The target is a DUF1311 domain-containing protein from Alphaproteobacteria.

Target sequence: MFATLVGLVGLAPAAWADDCANASDQATMNECADKSLKASDTELNTLYKQIEARLKDDQDTTKLLIAAQKAWIAFRDAECDFSAAGVTGGTAYPMIVLLCRDNLTQNRVKDFKGYLSCQEGDLSCPLPPVN

Starting nanobody binder, numbered sequentially along its chain: EVQLVESGGGLVQAGGSLRLSCAASGFTVSLTDMYWYRQAPGKEREWVAAIDVDGETNYADSVKGRFTISRDNSKNTVYLQMNSLKPEDTAVYYCNVLAFVGVTSLRLYWGQGTQVTVSS

Modelled complex:
Amino acid sequence: MFATLVGLVGLAPAAWADDCANASDQATMNECADKSLKASDTELNTLYKQIEARLKDDQDTTKLLIAAQKAWIAFRDAECDFSAAGVTGGTAYPMIVLLCRDNLTQNRVKDFKGYLSCQEGDLSCPLPPVN
Amino acid sequence: EVQLVESGGGLVQAGGSLRLSCAASGFTVSLTDMYWYRQAPGKEREWVAAIDVDGETNYADSVKGRFTISRDNSKNTVYLQMNSLKPEDTAVYYCNVLAFVGVTSLRLYWGQGTQVTVSS
Repeated sequence: MFATLVGLVGLAPAAWADDCANASDQATMNECADKSLKASDTELNTLYKQIEARLKDDQDTTKLLIAAQKAWIAFRDAECDFSAAGVTGGTAYPMIVLLCRDNLTQNRVKDFKGYLSCQEGDLSCPLPPVN
Repeated sequence: EVQLVESGGGLVQAGGSLRLSCAASGFTVSLTDMYWYRQAPGKEREWVAAIDVDGETNYADSVKGRFTISRDNSKNTVYLQMNSLKPEDTAVYYCNVLAFVGVTSLRLYWGQGTQVTVSS
């Protein structure tokens, strides 16, 4: 049952009447996974731009951010190919890959939110304080 | 939007020199690896030179010592200085970049290319 997985992605619970909570056919489940991934992709892009802006005067740290993000893309793609290997060629394969990518993207969103909300004196914060 | 525009190609006699330019927009050349490739008639596209984010350069064996890749960050432009040109260097020259499409995808962008013809 796919409704549990959609509900786990941390999207707004007020979407109770979400068609995806009640999806029972594979085509609808695939579409619902794609929607969730598009939402987390959009959120990640927004957060990345905020981080980039905080680093506008720090080209060296910006290079590290870019390298980390390229590596994350490579990891996400390889991991999701690996984790979906058992269903290659099945009708659920697109959904399984999309859900895997969505989960990893939501984890990256959480990481970026952490960087943007670092407290003063946090030695593990890569971003300068907000002006 | 990422764009690459090559220029500086032309006809030159063997032993001569040319300087190619790759004007970039939509990204910052100093923050990414930049590459030159070439494609001779009837052949596959081949790598020629690279400059990485740290300014380190690398070259194909066939051009080592004759070609120099560089960049001017103030102009957001990459160059290929080609000396001691040989007829075998005749090709369309392309620059390229692997750049973000959003932050969850990478895309390989190519310029339109510039023709270099080396006559014997």

All structures and binding outcomes here are computed estimates, untested by experiment.

Q: Binder residues Thr57 in CDR2 and Leu108 in CDR3 make no consistent contact with the target. Does Thr57→Leu/Leu108→Asn help or harm predicted binding?

A: It helps, and this design becomes the baseline. Neither new residue settles against the target, so the contacts do not explain the gain.

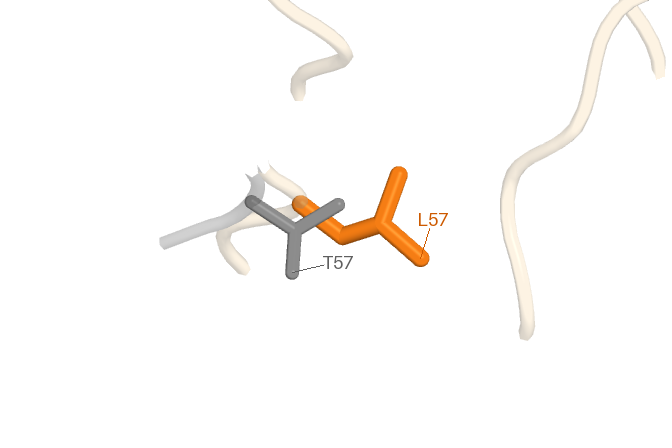
Thr57→Leu, with no target residue near enough to draw; close-ups show old side chains in grey, new ones in orange and target residues in blue. Each close-up shows one of several predicted models, with close polar atoms joined by dashes; the text counts only contacts that most of the models share.

Q: In CDR3, Phe100 lies against target Ile66, Gln69, Lys70 and Ile73. Val103 nestles among target Leu44, Asn45, Tyr48 and Gln69, with backbone hydrogen bonds to Asn45 and Gln69. Is Phe100→His/Val103→Asn expected to make the binder stick better?

A: No, predicted binding is far worse, and the baseline stays. No reliable bound arrangement emerges. Polar side chains probably suit these largely nonpolar helical patches poorly, though either substitution could be responsible.

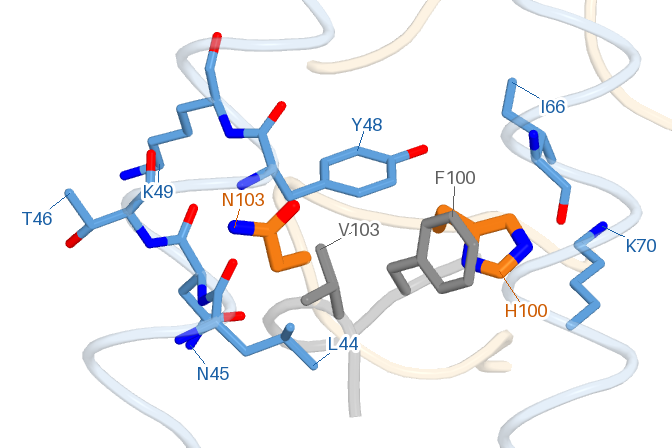
Phe100→His/Val103→Asn overlaid on the baseline pose, near target Leu44, Asn45, Tyr48, Ile66 and Lys70.

Q: In CDR3, Leu98 grazes target Lys70. Thr104 rests against target Asp41 and Trp72, hydrogen-bonding to Asp41 and, through its backbone, to Arg76. What does Leu98→Pro/Thr104→Glu do to target engagement?

A: Much weaker engagement is predicted, so both are dropped. The binder cannot be placed with confidence. Glutamate may be repelled by target Asp41, and proline may distort the loop.

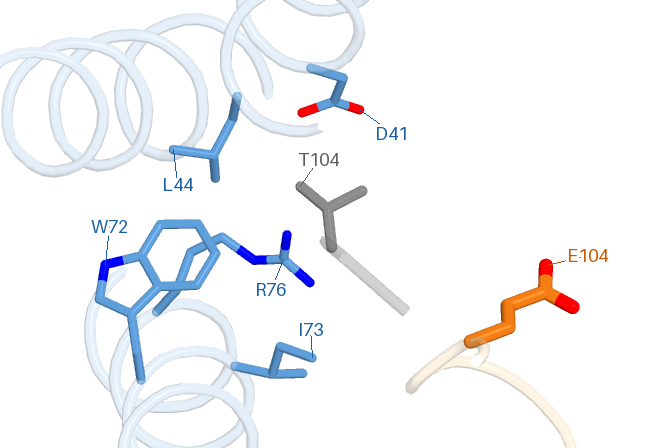
Thr104→Glu overlaid on the baseline pose, near target Asp41, Trp72 and Arg76.

Q: Leu31 in CDR1 covers target Gln59, Thr62, Lys63 and Ile66, while binder Val103 sits by target Leu44 and Tyr48, its backbone bonded to Asn45 and Gln69. Is complex formation favoured or disfavoured by Leu31→Arg/Val103→Pro?

A: Strongly disfavoured in the prediction, with no dependable pose, and the baseline holds. Proline lacks an amide hydrogen and could disrupt the backbone bonding, while arginine brings positive charge near target Lys63.

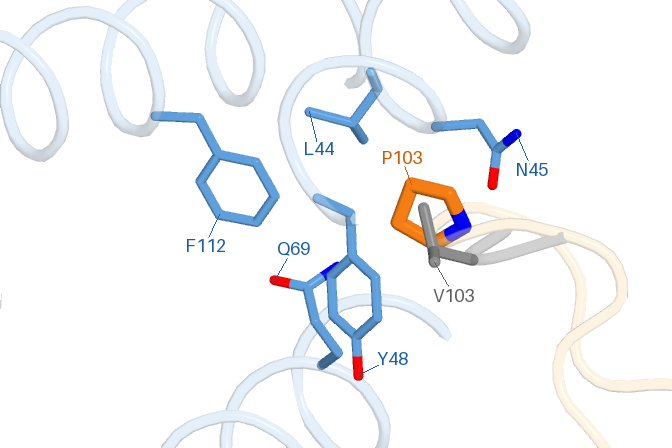
Val103→Pro among target Leu44, Asn45, Tyr48 and Gln69.

Q: Binder Leu31 occupies the patch around target Thr62 and Ile66, and Leu106 in CDR3 leans on target Lys70 and Ile73. Does Leu31→Phe/Leu106→Arg help or harm?

A: It greatly harms predicted binding and is set aside. The new contacts are uncertain, but phenylalanine may be too bulky, and arginine may be repelled by target Lys70.

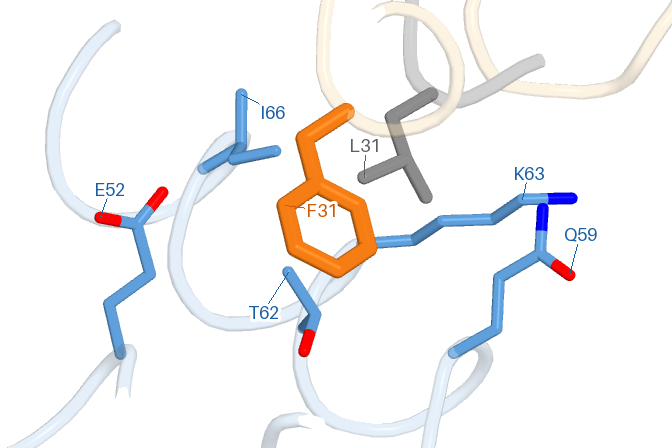
Leu31→Phe beside target Gln59, Thr62, Lys63 and Ile66.

Q: Binder Leu98 brushes target Lys70, and binder Leu106 rests on Lys70 and Ile73. Would Leu98→Asp/Leu106→Gly make the binder stick better?

A: No, computed binding is far worse, and the baseline is unchanged. No convincing complex emerges. Glycine removes the side chain covering target Ile73 and may loosen the loop, though aspartate could also contribute.

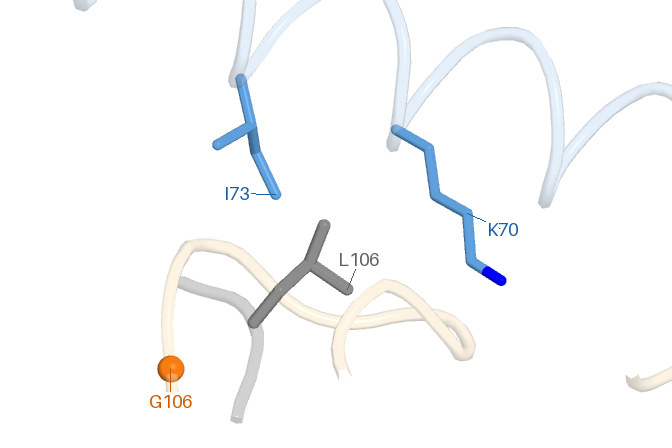
Leu106→Gly overlaid on the baseline pose, near target Lys70 and Ile73.

Q: Gly102 in CDR3 only just reaches target Asn45. What is the predicted consequence of Gly102→Ser for engagement?

A: Probably stronger engagement, and Ser102 joins the baseline. Its contact with target Asn45 remains marginal and offers no explanation. Serine may help by making the loop less flexible.

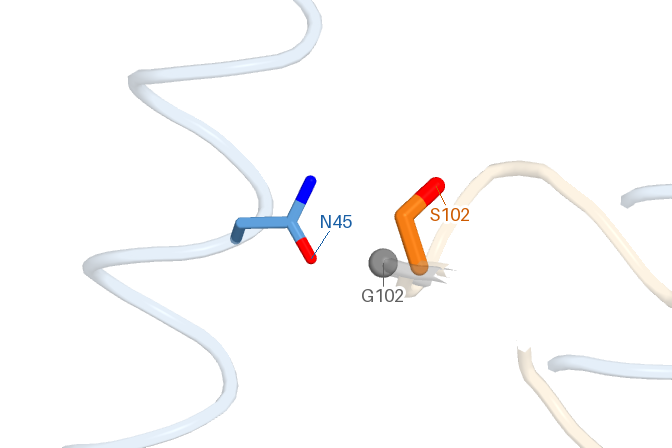
Gly102→Ser beside target Asn45.

Q: Asp54 in CDR2 has no lasting target contact. Is complex formation favoured or disfavoured by Asp54→Asn?

A: Neither; predicted binding is about the same, and the baseline keeps Asp54. Asparagine also finds no steady partner, suggesting that this charge matters little.

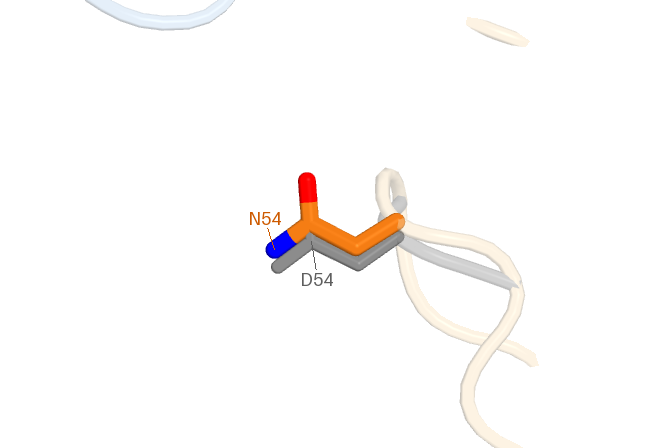
Asp54→Asn, with no target residue near enough to draw.

Q: Thr32 in CDR1 hydrogen-bonds to target Lys70. Binder Phe100 and Leu106 both press on target Lys70 and Ile73, and Ser105 in CDR3 skims Ile73. Does Thr32→Ala/Phe100→Trp/Ser105→Asn/Leu106→Tyr help or harm?

A: It harms predicted binding severely, leaving the pose unresolved, and none is kept. Alanine loses the hydrogen-bonding hydroxyl, and the larger aromatics may crowd each other on the same stretch of helix.

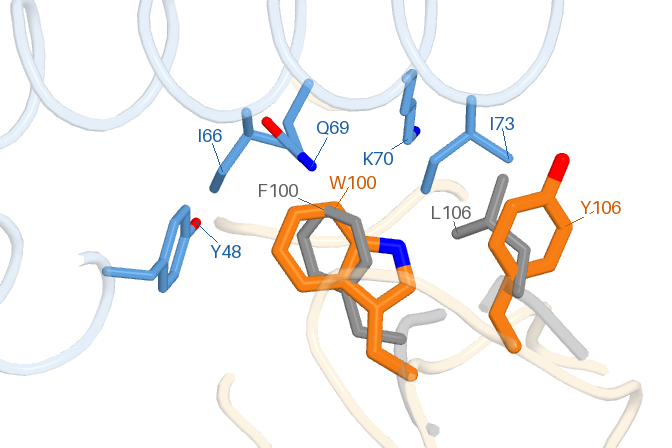
Phe100→Trp/Leu106→Tyr near target Ile66, Gln69, Lys70 and Ile73.

Q: In the current baseline, binder Leu98 makes a backbone hydrogen bond to target Lys70, and binder Ser105 grazes target Ile73. Does Leu98→Arg/Ser105→Thr improve binding?

A: No, predicted binding is worse, so the baseline stands. Thr105 still grazes Ile73, but Arg98 loses the hydrogen bond and scarcely meets Lys70. Repulsion between these positive side chains is a plausible cause.

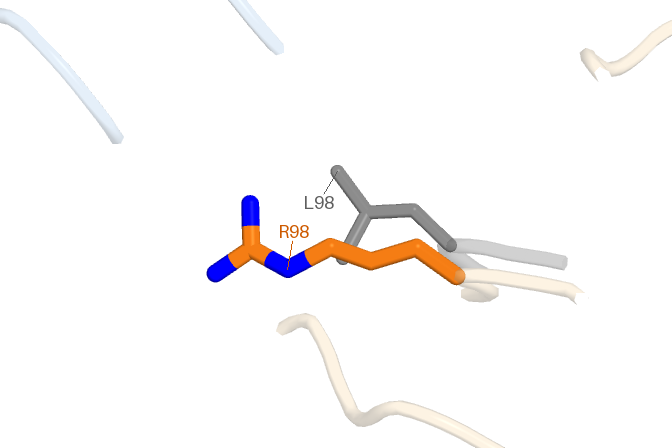
Leu98→Arg, with no target residue near enough to draw.

Q: Binder Leu31 sits on the patch around target Ile66, and binder Leu106 on target Lys70 and Ile73. Binder Ser102 and Ser105 lightly touch target Asn45 and Ile73, respectively. How does Leu31→Phe/Ser102→Asn/Ser105→Thr/Leu106→Arg affect engagement?

A: Much weaker engagement is predicted, without a trustworthy pose, and the design is discarded. The same leucine substitutions fared similarly as a pair, which points to them without separating their effects.

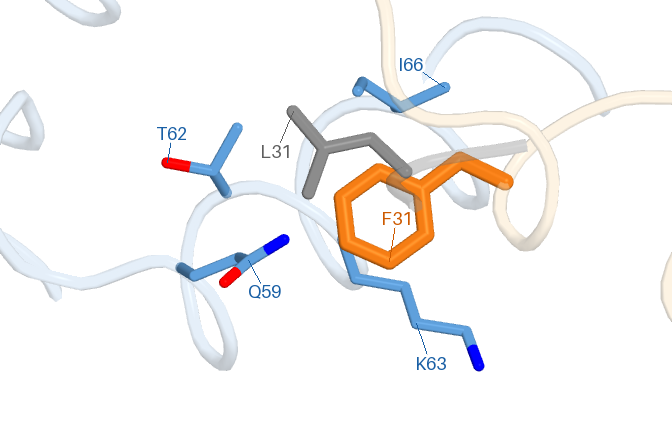
Leu31→Phe near target Gln59, Thr62, Lys63 and Ile66.

Q: Binder Thr32 hydrogen-bonds to target Lys70. The binder's Ser102 and Ser105 skim target Asn45 and Ile73, respectively, and its Leu106 lies on Lys70 and Ile73. Is complex formation favoured by Thr32→Asn/Ser102→Tyr/Ser105→His/Leu106→Ile?

A: It is predicted to be disfavoured, and the baseline remains. Asn32 and Ile106 preserve the old contacts, while His105 brushes target Asp41 and Ile73. Tyr102 lies against target Asp41 and Asn45 and hydrogen-bonds to Thr42, and binder Phe100 gains contact with target Tyr48. The contacts do not explain the loss: a larger interface need not be a better one.

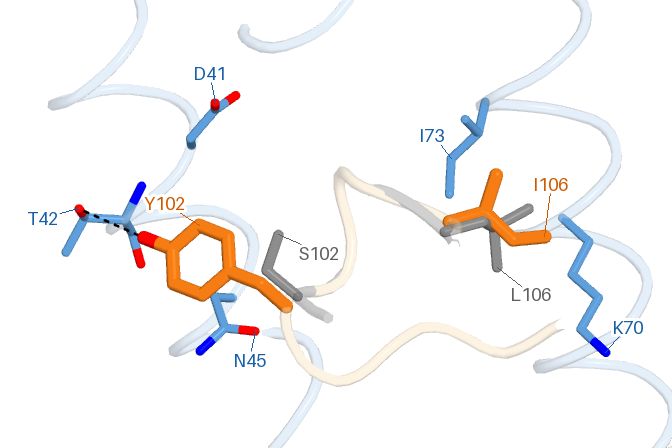
Ser102→Tyr/Leu106→Ile near target Asp41, Thr42, Asn45, Lys70 and Ile73.

Q: Binder Thr32 hydrogen-bonds to target Lys70, and Val53 in CDR2 rests on target Lys63. Binder Ser102 grazes target Asn45, while binder Asn108 has no regular partner. Does Thr32→Asn/Val53→Ile/Ser102→Gly/Asn108→Asp help or harm?

A: It harms predicted binding and is not kept. Ile53 adds a backbone hydrogen bond to Lys63, and contacts at 102 and 108 are unchanged. However, binder Asn32 and Leu98 both lack the bonds to Lys70. That loss and the reversal of the helpful Ser102 substitution probably outweigh the addition.

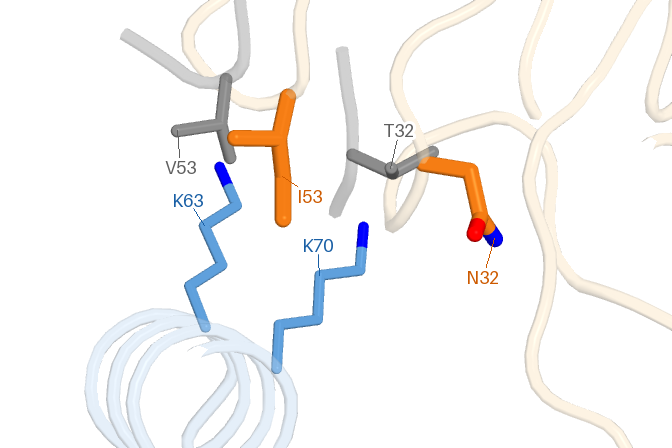
Thr32→Asn/Val53→Ile near target Lys63 and Lys70.

Q: Ser30 in CDR1 brushes target Gln59 and Lys63. Binder Thr32 and the Leu98 backbone hydrogen-bond to target Lys70, and binder Ser105 skims target Ile73. What follows for engagement from Ser30→Arg/Thr32→Val/Leu98→Gly/Ser105→Asp?

A: Far weaker engagement is expected, and the baseline stays. The binder's placement is uncertain. Valine cannot replace threonine's side-chain hydrogen bond, arginine may repel target Lys63, and glycine may slacken CDR3.

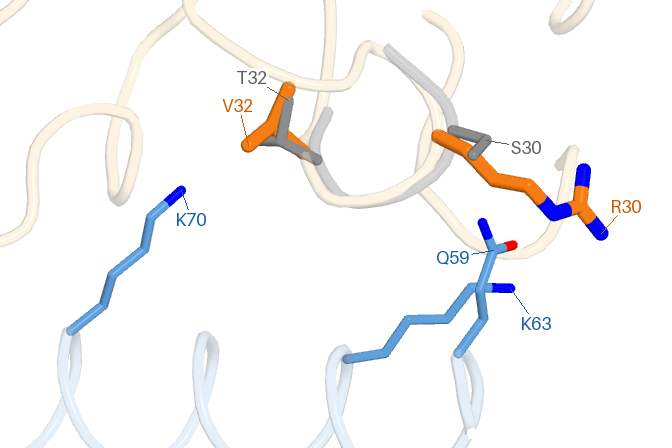
Ser30→Arg/Thr32→Val overlaid on the baseline pose, near target Gln59, Lys63 and Lys70.

Q: Binder Ser30 grazes target Gln59 and Lys63, which binder Leu31 covers along with Thr62 and Ile66. The binder's Leu98 backbone bonds to target Lys70, and its Ser102 brushes target Asn45. Is complex formation favoured or disfavoured by Ser30→Pro/Leu31→Trp/Leu98→Tyr/Ser102→Ala?

A: Heavily disfavoured in the modelling, so none carries forward. No clear binding mode appears. Tryptophan may overfill the leucine's site, and the neighbouring proline may reshape CDR1.

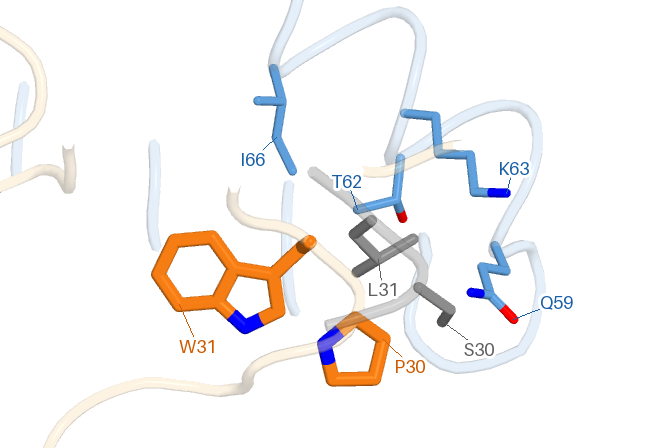
Ser30→Pro/Leu31→Trp beside target Gln59, Thr62, Lys63 and Ile66.

Q: Binder Ser30 makes only glancing contact with target Gln59 and Lys63. Does Ser30→Gly help or harm predicted binding?

A: Neither, really, and the baseline keeps serine. Glycine retains just a light touch on Lys63, suggesting that the hydroxyl contributes little.

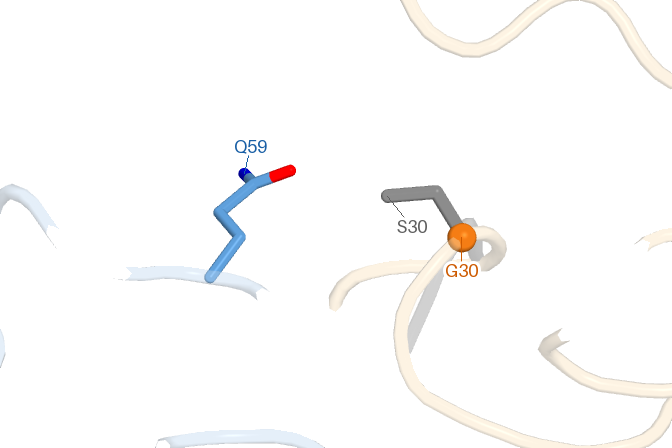
Ser30→Gly beside target Gln59.

Q: Binder Ser30 skims target Gln59 and Lys63, binder Thr32 and the Leu98 backbone hydrogen-bond to target Lys70, and Val101 in CDR3 has no stable contact. Does Ser30→Gly/Thr32→Glu/Leu98→Glu/Val101→Glu make the binder stick better?

A: Yes, predicted binding improves, and this design becomes the baseline. Glu32 forms a salt bridge with Lys70, and Glu98 keeps the backbone bond. Gly30 grazes Lys63, and Glu101 finds no steady partner. Negative charge around the lysine is the likely benefit. Gly30 was neutral alone, but no single glutamate can be credited.

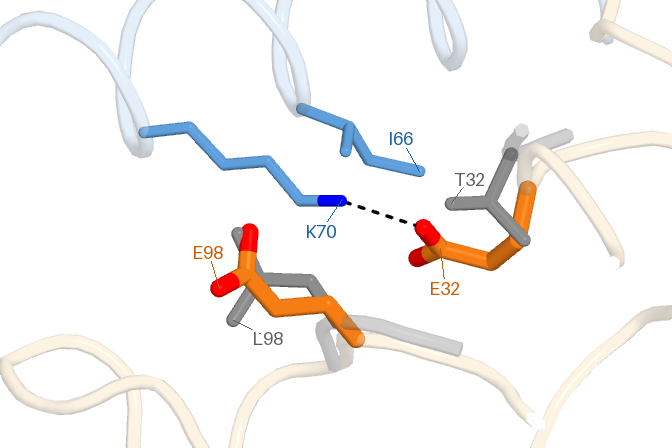
Thr32→Glu/Leu98→Glu near target Ile66 and Lys70.

Q: Binder Leu31 and Phe100 cover the target's surface from Gln59 to Ile73. Binder Thr104 engages target Asp41, Trp72 and Arg76, and binder Ser105 brushes Ile73. What is the consequence of Leu31→Met/Phe100→Asp/Thr104→His/Ser105→Arg for engagement?

A: Much weaker engagement is predicted, with no reliable pose, and the baseline holds. Aspartate probably suits the target's isoleucines poorly, and histidine may not fit where the compact threonine sits.

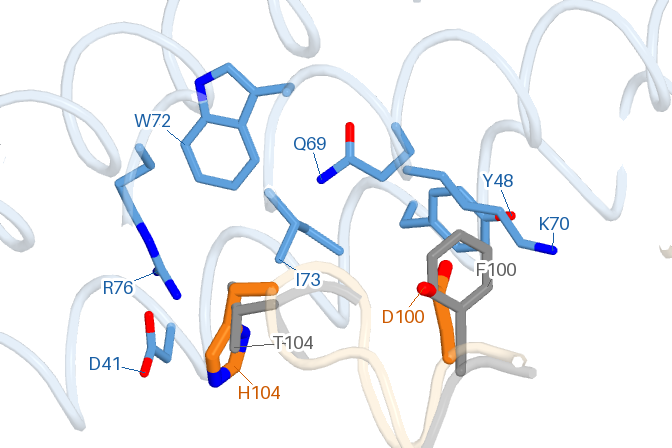
Phe100→Asp/Thr104→His near target Asp41, Gln69, Lys70, Trp72, Ile73 and Arg76.

The best design carries Ser30→Gly/Thr32→Glu/Thr57→Leu/Leu98→Glu/Val101→Glu/Gly102→Ser/Leu108→Asn. It has a confidently modelled interface and is predicted to bind far better than the starting nanobody.

Final sequence: EVQLVESGGGLVQAGGSLRLSCAASGFTVGLEDMYWYRQAPGKEREWVAAIDVDGELNYADSVKGRFTISRDNSKNTVYLQMNSLKPEDTAVYYCNVEAFESVTSLRNYWGQGTQVTVSS

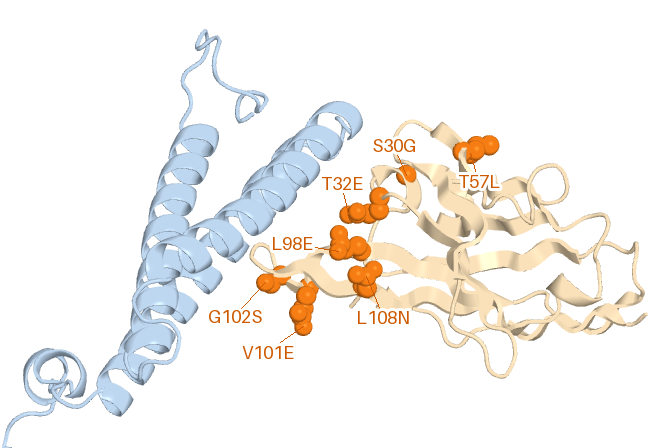
The final complex, with the target pale blue, the binder pale orange and side chains that differ from the start as orange spheres.

The predictions favour a binder that lays nonpolar side chains along the target's helices: Leu31 by target Thr62 and Ile66, Val53 on Lys63, Phe100 between Ile66 and Ile73, Val103 by Leu44 and Tyr48, and Leu106 on Lys70. They also favour keeping the small, polar Thr104 bonded to target Asp41, and the CDR3 backbone bonded to target Asn45, Gln69, Lys70 and Arg76. Glutamates at binder positions 32, 98 and 101 are favoured as a group, with Glu32 pairing with target Lys70, and serine is preferred to glycine at 102.

The predictions argue against positive charge near target Lys70, larger aromatics at binder positions 31, 100 and 106, polar replacements for Phe100 or Val103, and proline in the contact loops. These cautions come from combined substitutions, so each is an inference about an individual position.